Antibody replacements against an archaeal ubiquitin-like protein

The binder covers a surface of strands and loops where exposed tyrosines lie between acidic residues and a hydrophobic patch. This surface belongs to a ubiquitin-like domain-containing protein from Thermoplasmata, and the binder is an antibody Fv. All structures and binding changes here are computed predictions, with nothing measured at the bench.

Target sequence: MVRFTLKNITRDFSIRMDMPGDESIMEIRDTVEDYWGETDIVLVKDYYLLDFEKTVGEELADGDLVEIIPDPSMLRTSLYQVSER

Starting Fv: VH: DVQLQESGPSLVKPSQTLSLTCSVTGDSVSSGSWSWIRKFPGNRLEYMGYVESDGRTRYNPSLKSRISITRDTSKNQYYLDLNSVTTEDTATYYCANGSLEYWGQGTLVTVSA VL: DIVLTQSPATLSVTPGNSVSLSCRASQSILFAVHWYQQKSHESPRLLIKFTSILDSGIPSRFSGSGSGTDFTLSINSVETEDFGMYFCQQSYSAPRTFGGGTKLEIK

This is the structural model for those sequences.
């Protein structure tokens, strides 16, 4: 299990997350959509975009801060390929 | 509120190790990432590197094996060690969080014989 | 490394007028650009993150725009406390890099 903070910068709230390390980063995005209806977002750690094709354990560790940032809609696909760098 | 403060010597001789401390209040150094940045004379900023919440480090390749960033979670501090300094390492050194949202006040370190 | 080129190097303005500061990246950085203000003897202050999102407590006279390689910081009706250095910073690709800065000074 990886414990991290999820902060929504536009809604001024933070919640604690506790997720299996083998869970995909996309599940965080799907959780945001399911609970708050927000679909045009990206996830960042230290302002680097998270790779939604990787797992929670690969990208995150206990005590990390993940922020929800509005996606300027035309760039969504490109943003999800950034983390291979 | 997160607050960061640099401390350490203001004068270091060439070939020595520059060692700085960042004291953090309002957050734990064991959570999130913690960075060092420097500003050279002439207003050029250089990102030096950071330590992540799990203790992993990532360094600017320009500093290669000269840089070490470590932390002491019991003191809520993290540290910069820069080996084999030259006069070209003279700069104002800043600590900051991983996203560079919160910065310390900065400390000028002069490398001079 | 991704090079950020800021222009102009110095911008002289009379308070009350509006200005725009340019940051150009050597390759696409999508929207992962952030703007900082640094006044004499102070640390950098985050103004705008991810191109256009104002940081908390930043006056609404500051705004940001752009995408890809060309980004702009705009200050509507410059105030005397706005004079100082302005830096852009990218977080698209490691290592993070800063622009060379624009000095905003009184005309």
């Amino acid at each position: 299990m990886v414990r991290f903070t999820l902060k929504n910068i536009t809604r001024d709230f933070s919640i604690r997350m506790d997720m299996p390390g083998d869970e995909s980063i996309m599940e965080i995005r799907d959780t945001v959509e399911d609970y708050w209806g927000e679909t045009d977002i990206v996830l960042v750690k230290d302002y680097y975009l998270l790779d939604f094709e990787k797992t929670v354990g690969e990208e995150l560790a206990d005590g990390d801060l993940v922020e929800i940032i509005p996606d300027p809609s035309m760039l969504r696909t490109s943003l999800y390929q950034v983390s291979e760098r | 509120d997160v607050q960061l403060q640099e401390s350490g010597p203001s004068l270091v001789k060439p070939s020595q190790t520059l060692s700085l401390t960042c004291s953090v209040t309002g957050d734990s150094v064991s959570s999130g990432s913690w960075s060092w940045i420097r500003k050279f004379p002439g207003n050029r900023l250089e990102y030096m590197g950071y330590v992540e919440s799990d203790g992993r480090t990532r360094y600017n390749p320009s500093l290669k094996s000269r840089i070490s960033i470590t932390r002491d979670t019991s003191k809520n501090q993290y540290y910069l060690d820069l080996n084999s300094v030259t006069t070209e390492d003279t700069a104002t050194y800043y600590c900051a969080n991983g996203s560079l949202e919160y910065w310390g006040q900065g400390t000028l370190v002069t490398v001079s014989a | 490394d991704i090079v950020l080129t800021q222009s102009p190097a110095t911008l002289s303005v009379t308070p009350g007028n509006s200005v725009s500061l340019s940051c150009r990246a050597s390759q696409s950085i999508l929207f992962a650009v952030h703007w900082y203000q640094q006044k004499s003897h102070e640390s950098p202050r985050l103004l705008i993150k991810f191109t256009s999102i104002l940081d908390s407590g930043i006056p609404s006279r500051f705004s940001g725009s752009g995408s890809g390689t060309d980004f702009t910081l705009s200050i509507n009706s410059v105030e005397t406390e706005d004079f100082g250095m302005y830096f852009c910073q990218q977080s698209y690709s490691a290592p993070r890099t800063f622009g060379g800065g624009t000095k905003l000074e009184i005309k």

Each chain is numbered sequentially, not by an antibody scheme. Binder residues are marked heavy or light; all others are the target's. Each design is made from, and compared with, the current lead, initially the starting Fv.

Up, down, or flat: predicted binding after heavy S31G, where the serine rests against G63? Flat, and the lead stays. Glycine only grazes G63, so the serine side chain probably contributes little.

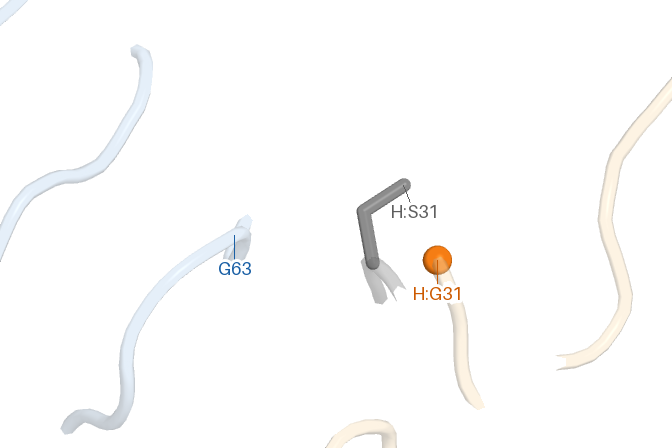
Heavy S31G beside G63, with the old side chain gray, the new one orange and target residues blue. The close-ups each come from a single predicted structure, whose polar contacts are dashed; only those that persist from model to model count as bonds in the text.

Heavy G98 grazes D46, heavy S99 lies against D46 and Y47, light L30 brushes L75, and light K49 rests on Y47. Would heavy G98M/S99H with light L30F/K49E make a stronger or weaker binding candidate? Much weaker, the prediction suggests. No reliable pose emerges. Crowding around D46 and added negative charge near an acidic surface are both possible causes.

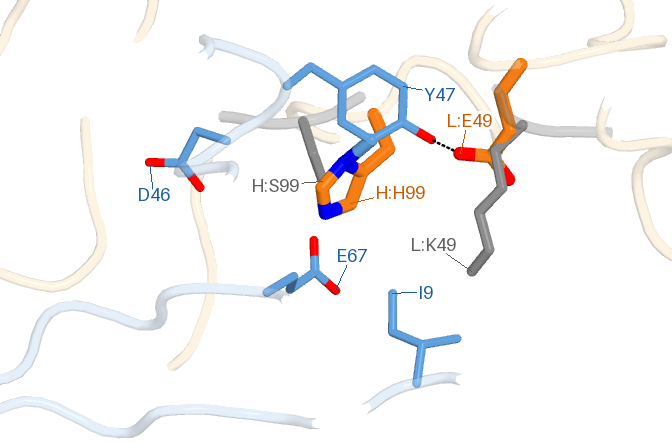
Heavy S99H and light K49E with I9, D46, Y47 and E67.

Heavy S30 makes no lasting contact, heavy S31 meets G63, and heavy Y50 skims D46 and Y48. Light R96 hydrogen-bonds to the D46 backbone and lies against Y48. Does heavy S30H/S31L/Y50H with light R96L cost us any predicted binding? Yes, a great deal, and the complex cannot be placed with confidence. Leucine cannot make the arginine's hydrogen bond, though the other replacements may also matter.

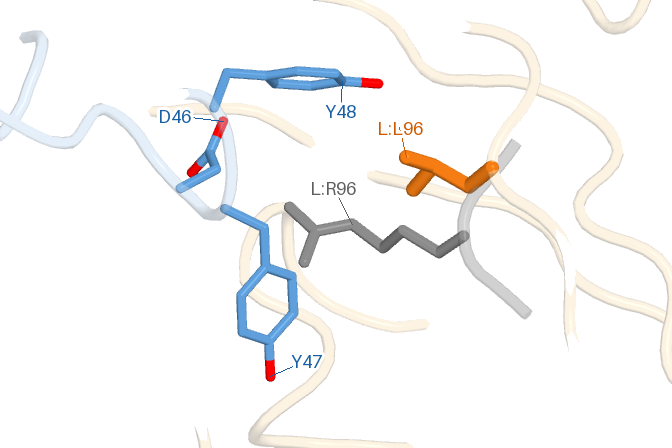
Light R96L with D46, Y47 and Y48.

Light F50 sits against V44, Y47 and I69. Is predicted binding up, down, or flat after light F50Y? Sharply down, with no dependable pose. The only addition is a hydroxyl, which this hydrophobic patch probably has neither the room nor a polar partner to accept.

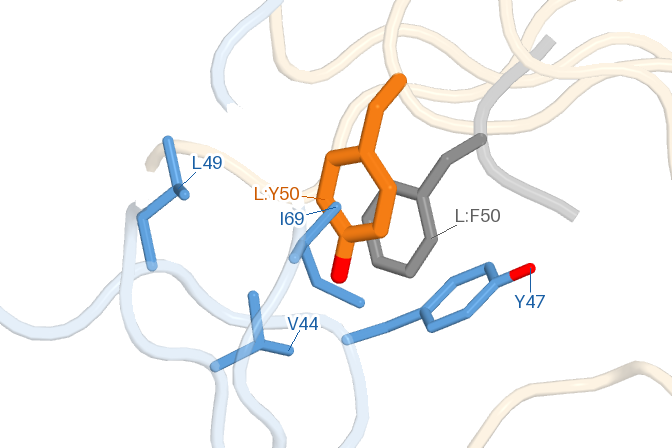
Light F50Y with V44, Y47, L49 and I69.

Light A32 has no consistent target contact. Would the light A32V variant be a stronger or weaker candidate? Much stronger, it seems from the prediction, and it becomes the current lead. Valine reaches L49, and light S91 gains contact with Y48. The small branched side chain likely fills a hydrophobic gap that alanine leaves open.

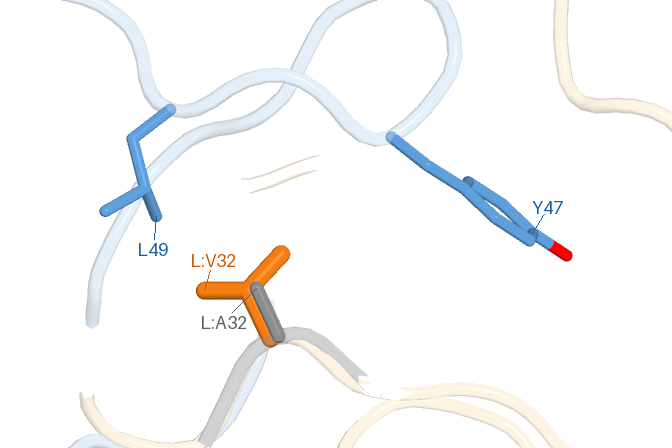
Light A32V with Y47 and L49.

Heavy E52 forms a salt bridge with K45. Heavy G98 just reaches D46, as light I53 does I69 and P70, and light A94 does Y48. Does heavy E52Y/G98E with light I53V/A94L cost any predicted binding? Yes, heavily, and the pose becomes uncertain. A glutamate beside D46 could repel it, but no single cause can be separated out.

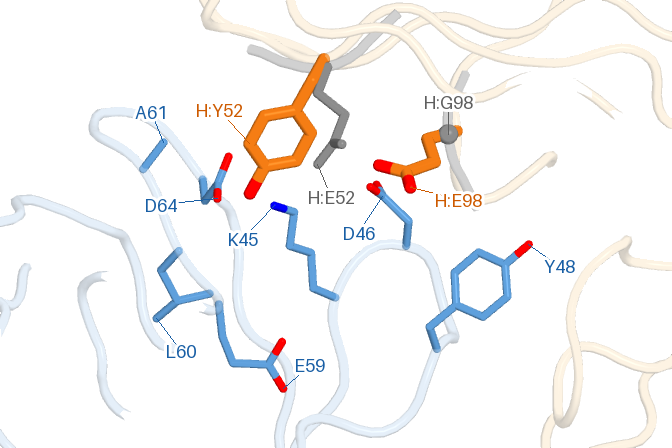
Heavy E52Y/G98E, overlaid on the lead's pose, with K45, D46, Y48 and D64.

In the current lead, heavy S31 skims G63, light F31 lies on V42 and P72, light S52 has no settled contact, and light A94 brushes Y48. Up, down, or flat: predicted binding after heavy S31L with light F31Y/S52I/A94F? Up, and all are carried forward. The pose shifts, bringing light Y31 against L49, P72 and S73, and light I52 against P72, L75, T77 and S78. Heavy L31 and light F94 touch only faintly. The isoleucine's hold on the target's C-terminal tail is a plausible source of the gain, though it is not tested alone.

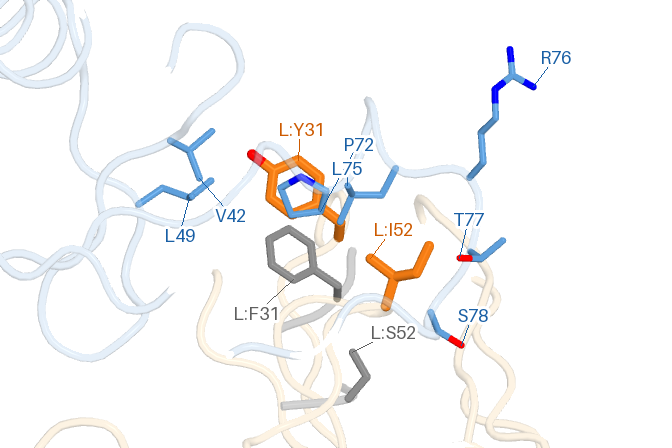
Light F31Y/S52I with V42, L49, P72, L75, T77 and S78.

Heavy E52 pairs with K45 but now also lies near the like-charged D64. Light L30 grazes L49, while heavy T57 and light D55 make no regular contact. Would heavy E52N/T57A with light L30I/D55N be a stronger or weaker candidate? Stronger, as modelled, and this is the new lead. Heavy N52 hydrogen-bonds to D64, light N55 brushes Y80 and Q81, and the other positions keep their contacts unchanged. Relieving repulsion near D64 may outweigh the lost salt bridge.

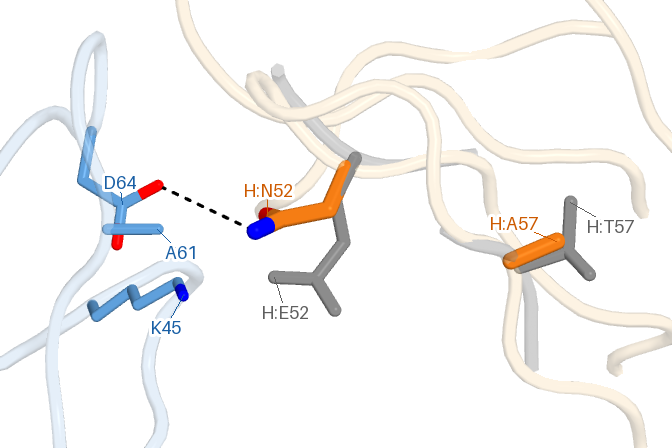
Heavy E52N/T57A with K45, A61 and D64.

Heavy L31 rests on G63, and heavy S53 hydrogen-bonds to D64 and the D62 backbone. Heavy S99 meets D46 and Y47, and heavy E101 skims Y47 and Q81. Does heavy L31K/S53G/S99N/E101D cost us predicted binding? Yes, some is lost. Heavy N99 gains a hydrogen bond to E67, but heavy G53 loses its contacts, heavy K31 only grazes G63, and heavy D54 leaves A61. A looser grip on the A61–D64 loop may explain the decline.

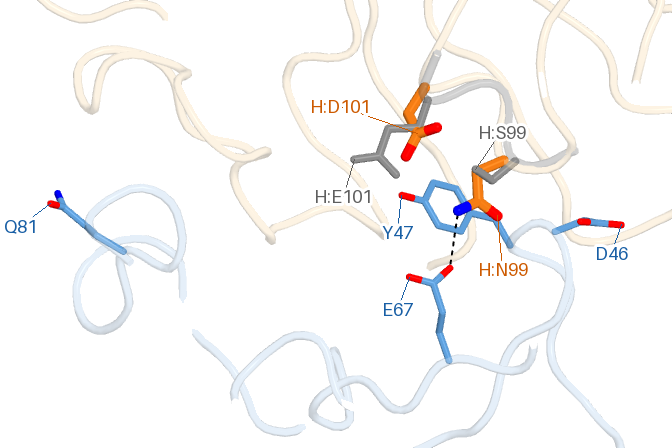
Heavy S99N/E101D with D46, Y47, E67 and Q81.

Light R96 still bonds to the D46 backbone and lies against Y48. Does predicted binding go up, down, or stay flat after light R96L alone? Far down. Leucine makes no lasting contact, light L46 loses Y47, and light I52 loses part of its hold on T77 and S78. The arginine's reach and hydrogen bonding appear to steady the wider interface.

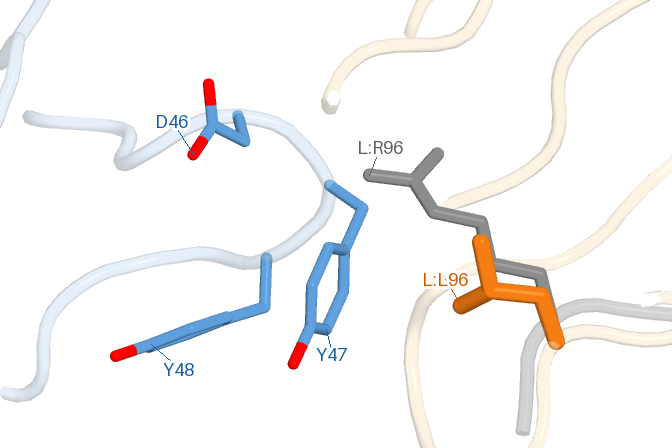
Light R96L with D46, Y47 and Y48.

Light Y31 covers L49, P72 and S73, and light V32 meets L49. Light I52 lies along P72 and L75–S78, with backbone bonds to S78 and L79, and light I53 contacts I69 and L75. Would light Y31F/V32T/I52K/I53V be a stronger or weaker candidate? Far weaker, by prediction. Light F31 and T32 keep L49, and light K52 bonds to the P72 and L75 backbones. However, light V53 only brushes Y80, and light L54 loses its backbone pairing with L79 and Q81. Reduced hydrophobic support probably loosens the tail.

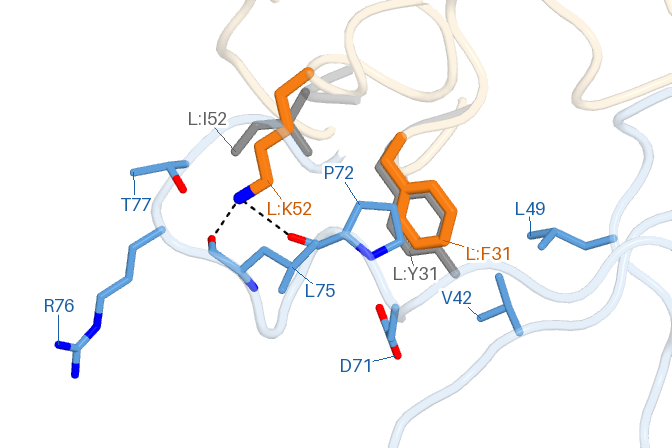
Light I52K/Y31F with L49, P72, L75, R76 and T77.

Heavy G32 pairs backbone to backbone with G63, heavy S33 hydrogen-bonds to D46, and heavy G98 grazes D46. Light S56 rests on Q81 and bonds to the S83 backbone. Does heavy G32D/S33I/G98R with light S56Q cost any predicted binding? Yes, a large amount, and no trustworthy pose remains. Every replacement adds bulk, and isoleucine removes a hydroxyl that suits D46, so crowding and lost bonding are both plausible.

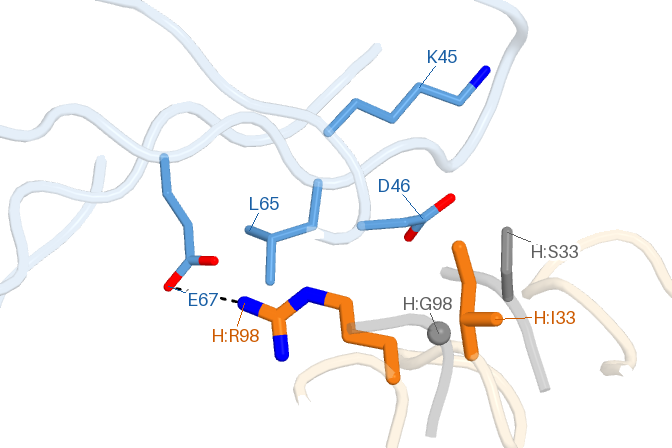
Heavy G98R/S33I with K45, D46, L65 and E67.

Heavy L31 meets G63, heavy G98 skims D46, light S56 holds Q81 and S83, and light Y92 brushes Y48. Up, down, or flat: modelled binding after heavy L31I/G98P with light S56G/Y92L? Steeply down. Light G56 lets go of the tail, and the other new residues touch only lightly. Light K49 gains I9, but contacts with A61, D46 and Y47 drop away elsewhere. The missing serine and a proline-stiffened CDR-H3 could both contribute.

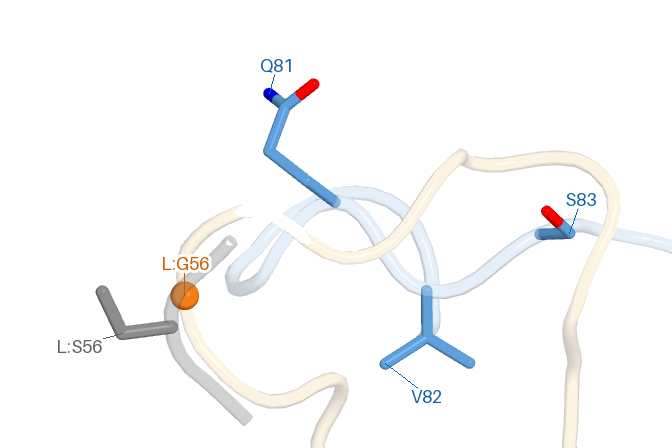
Light S56G with Q81, V82 and S83.

Heavy S53 bonds to D62 and D64, and heavy S99 lies on D46 and Y47. Light K49 rests on Y47 and bonds to Q81, while light L54 pairs with the L79 and Q81 backbones. Would heavy S53N/S99N with light K49V/L54Y be a stronger or weaker candidate? Much weaker, the model suggests. Heavy N99 gains E67, but heavy N53 trades its D64 bond for the G63 backbone, and light V49 loses Q81. Light Y54 pairs with Y80 and V82 instead, so the tail seems to slip by one residue, perhaps into a poorer fit.

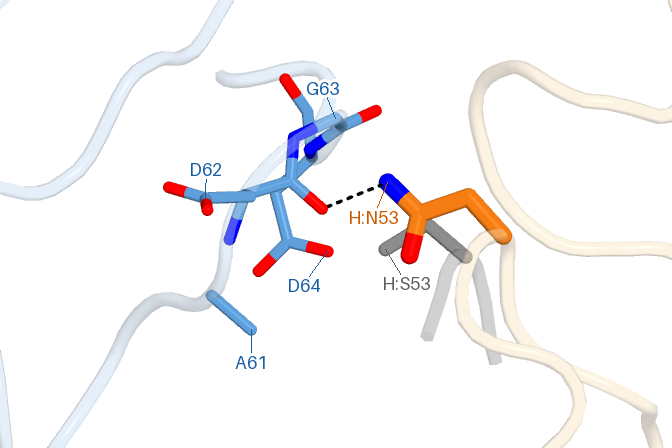
Heavy S53N with A61, D62, G63 and D64.

Heavy L31 touches G63, heavy N52 bonds to D64, light Y31 covers L49, P72 and S73, and light I52 lines the tail. Does heavy L31T/N52D with light Y31F/I52S cost us predicted binding? Yes, it falls. The pose shifts, moving light F31 onto V42, D71 and P72. Heavy T31 keeps G63, but heavy D52 and light S52 have no stable contacts. Aspartate probably sits poorly near D64, and serine offers the tail little hydrophobic surface.

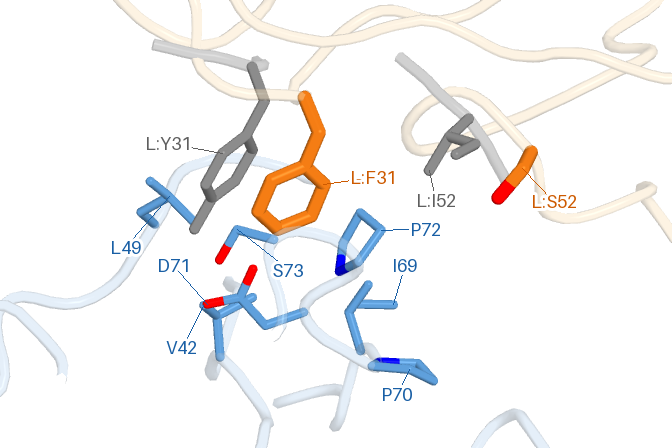
Light Y31F/I52S with V42, L49, D71, P72 and S73.

Heavy D54 rests on A61, heavy S99 on D46 and Y47, and light Y31 on L49, P72 and S73, while light S93 grazes Y48. Is predicted binding up, down, or flat after heavy D54S/S99W with light Y31I/S93R? Far down, without a credible pose. Tryptophan may overfill the space beside Y47, and isoleucine lacks a flat ring to lay against P72.

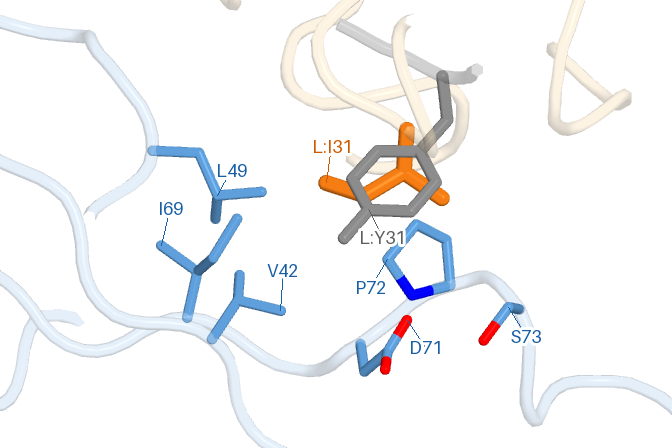
Light Y31I with V42, L49, P72 and S73.

Heavy S33 bonds to D46, heavy S99 meets D46 and Y47, light V32 touches L49, and light I52 supports the tail. Would heavy S33R/S99W with light V32L/I52W be a stronger or weaker candidate? Far weaker, it seems, with the predicted pose left in doubt. Each replacement enlarges a residue already in contact, which makes crowding a likely cause.

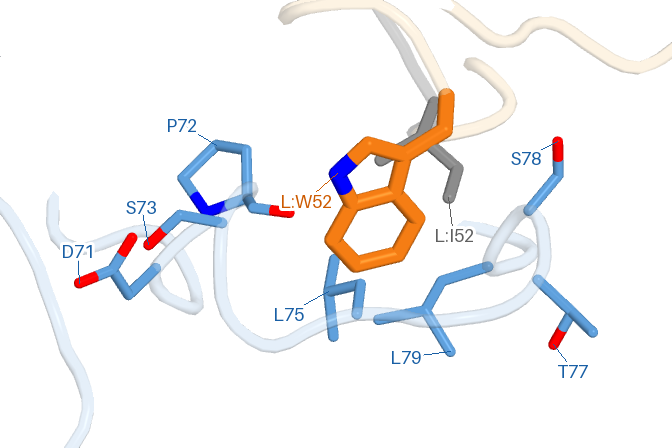
Light I52W, overlaid on the lead's pose, with P72, L75, T77, S78 and L79.

Heavy S53 lies against G63 and bonds to D64 and the D62 backbone. Does heavy S53R cost anything in predicted binding? Yes, a lot. Arginine keeps the D62 bond and forms a salt bridge with D64, yet heavy L31 and G32 lose G63, and heavy D54 loses A61. The long side chain probably disturbs its neighbours' fit more than the charge pair repays.

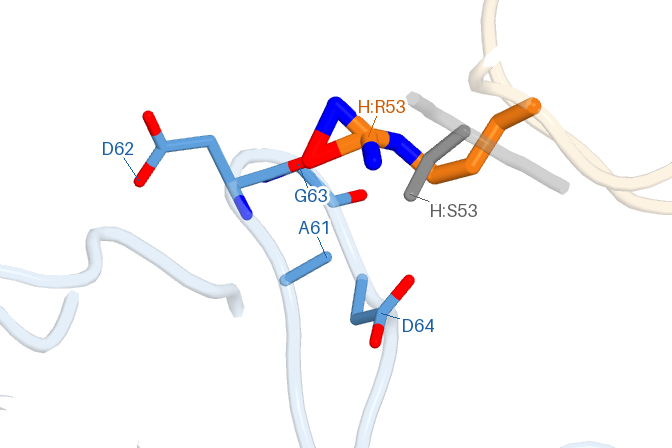
Heavy S53R with A61, D62, G63 and D64.

The best design overall carries heavy S31L/E52N/T57A and light L30I/F31Y/A32V/S52I/D55N/A94F. It has a confidently modelled interface and far better predicted binding than the start.

Final Fv: VH: DVQLQESGPSLVKPSQTLSLTCSVTGDSVSLGSWSWIRKFPGNRLEYMGYVNSDGRARYNPSLKSRISITRDTSKNQYYLDLNSVTTEDTATYYCANGSLEYWGQGTLVTVSA VL: DIVLTQSPATLSVTPGNSVSLSCRASQSIIYVVHWYQQKSHESPRLLIKFTIILNSGIPSRFSGSGSGTDFTLSINSVETEDFGMYFCQQSYSFPRTFGGGTKLEIK

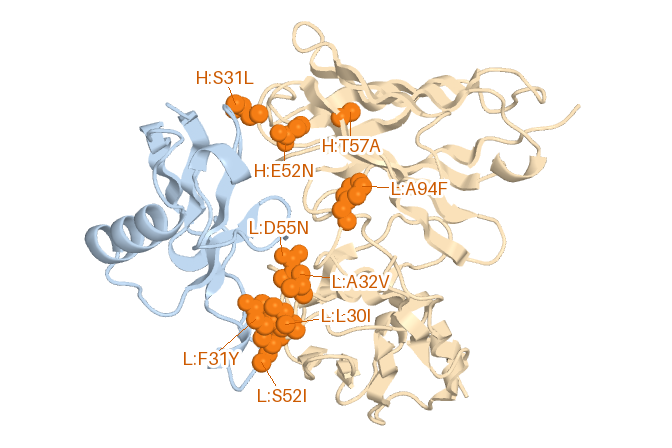
The final complex, with the target pale blue, the binder pale orange and side chains that differ from the start as orange spheres.

Around D46–L49, the predictions favor arginine at light 96 to bond with the backbone, valine at light 32 against L49, and phenylalanine at light 50 on the V44, Y47 and I69 patch. Along the A61–D64 loop they favor a small hydrogen-bonding serine at heavy 53. Single replacements support each of these choices.

Grouped replacements suggest, less firmly, neutral asparagine at heavy 52, tyrosine at light 31 and isoleucine at light 52, with light L54 and S56 holding the tail. They also favor keeping heavy G32, S33, G98 and S99 small. The changes to avoid are a hydroxyl on the light 50 ring, loss of the light 96 arginine, negative charge near D64, and bulk at closely fitted positions, even when it brings a salt bridge.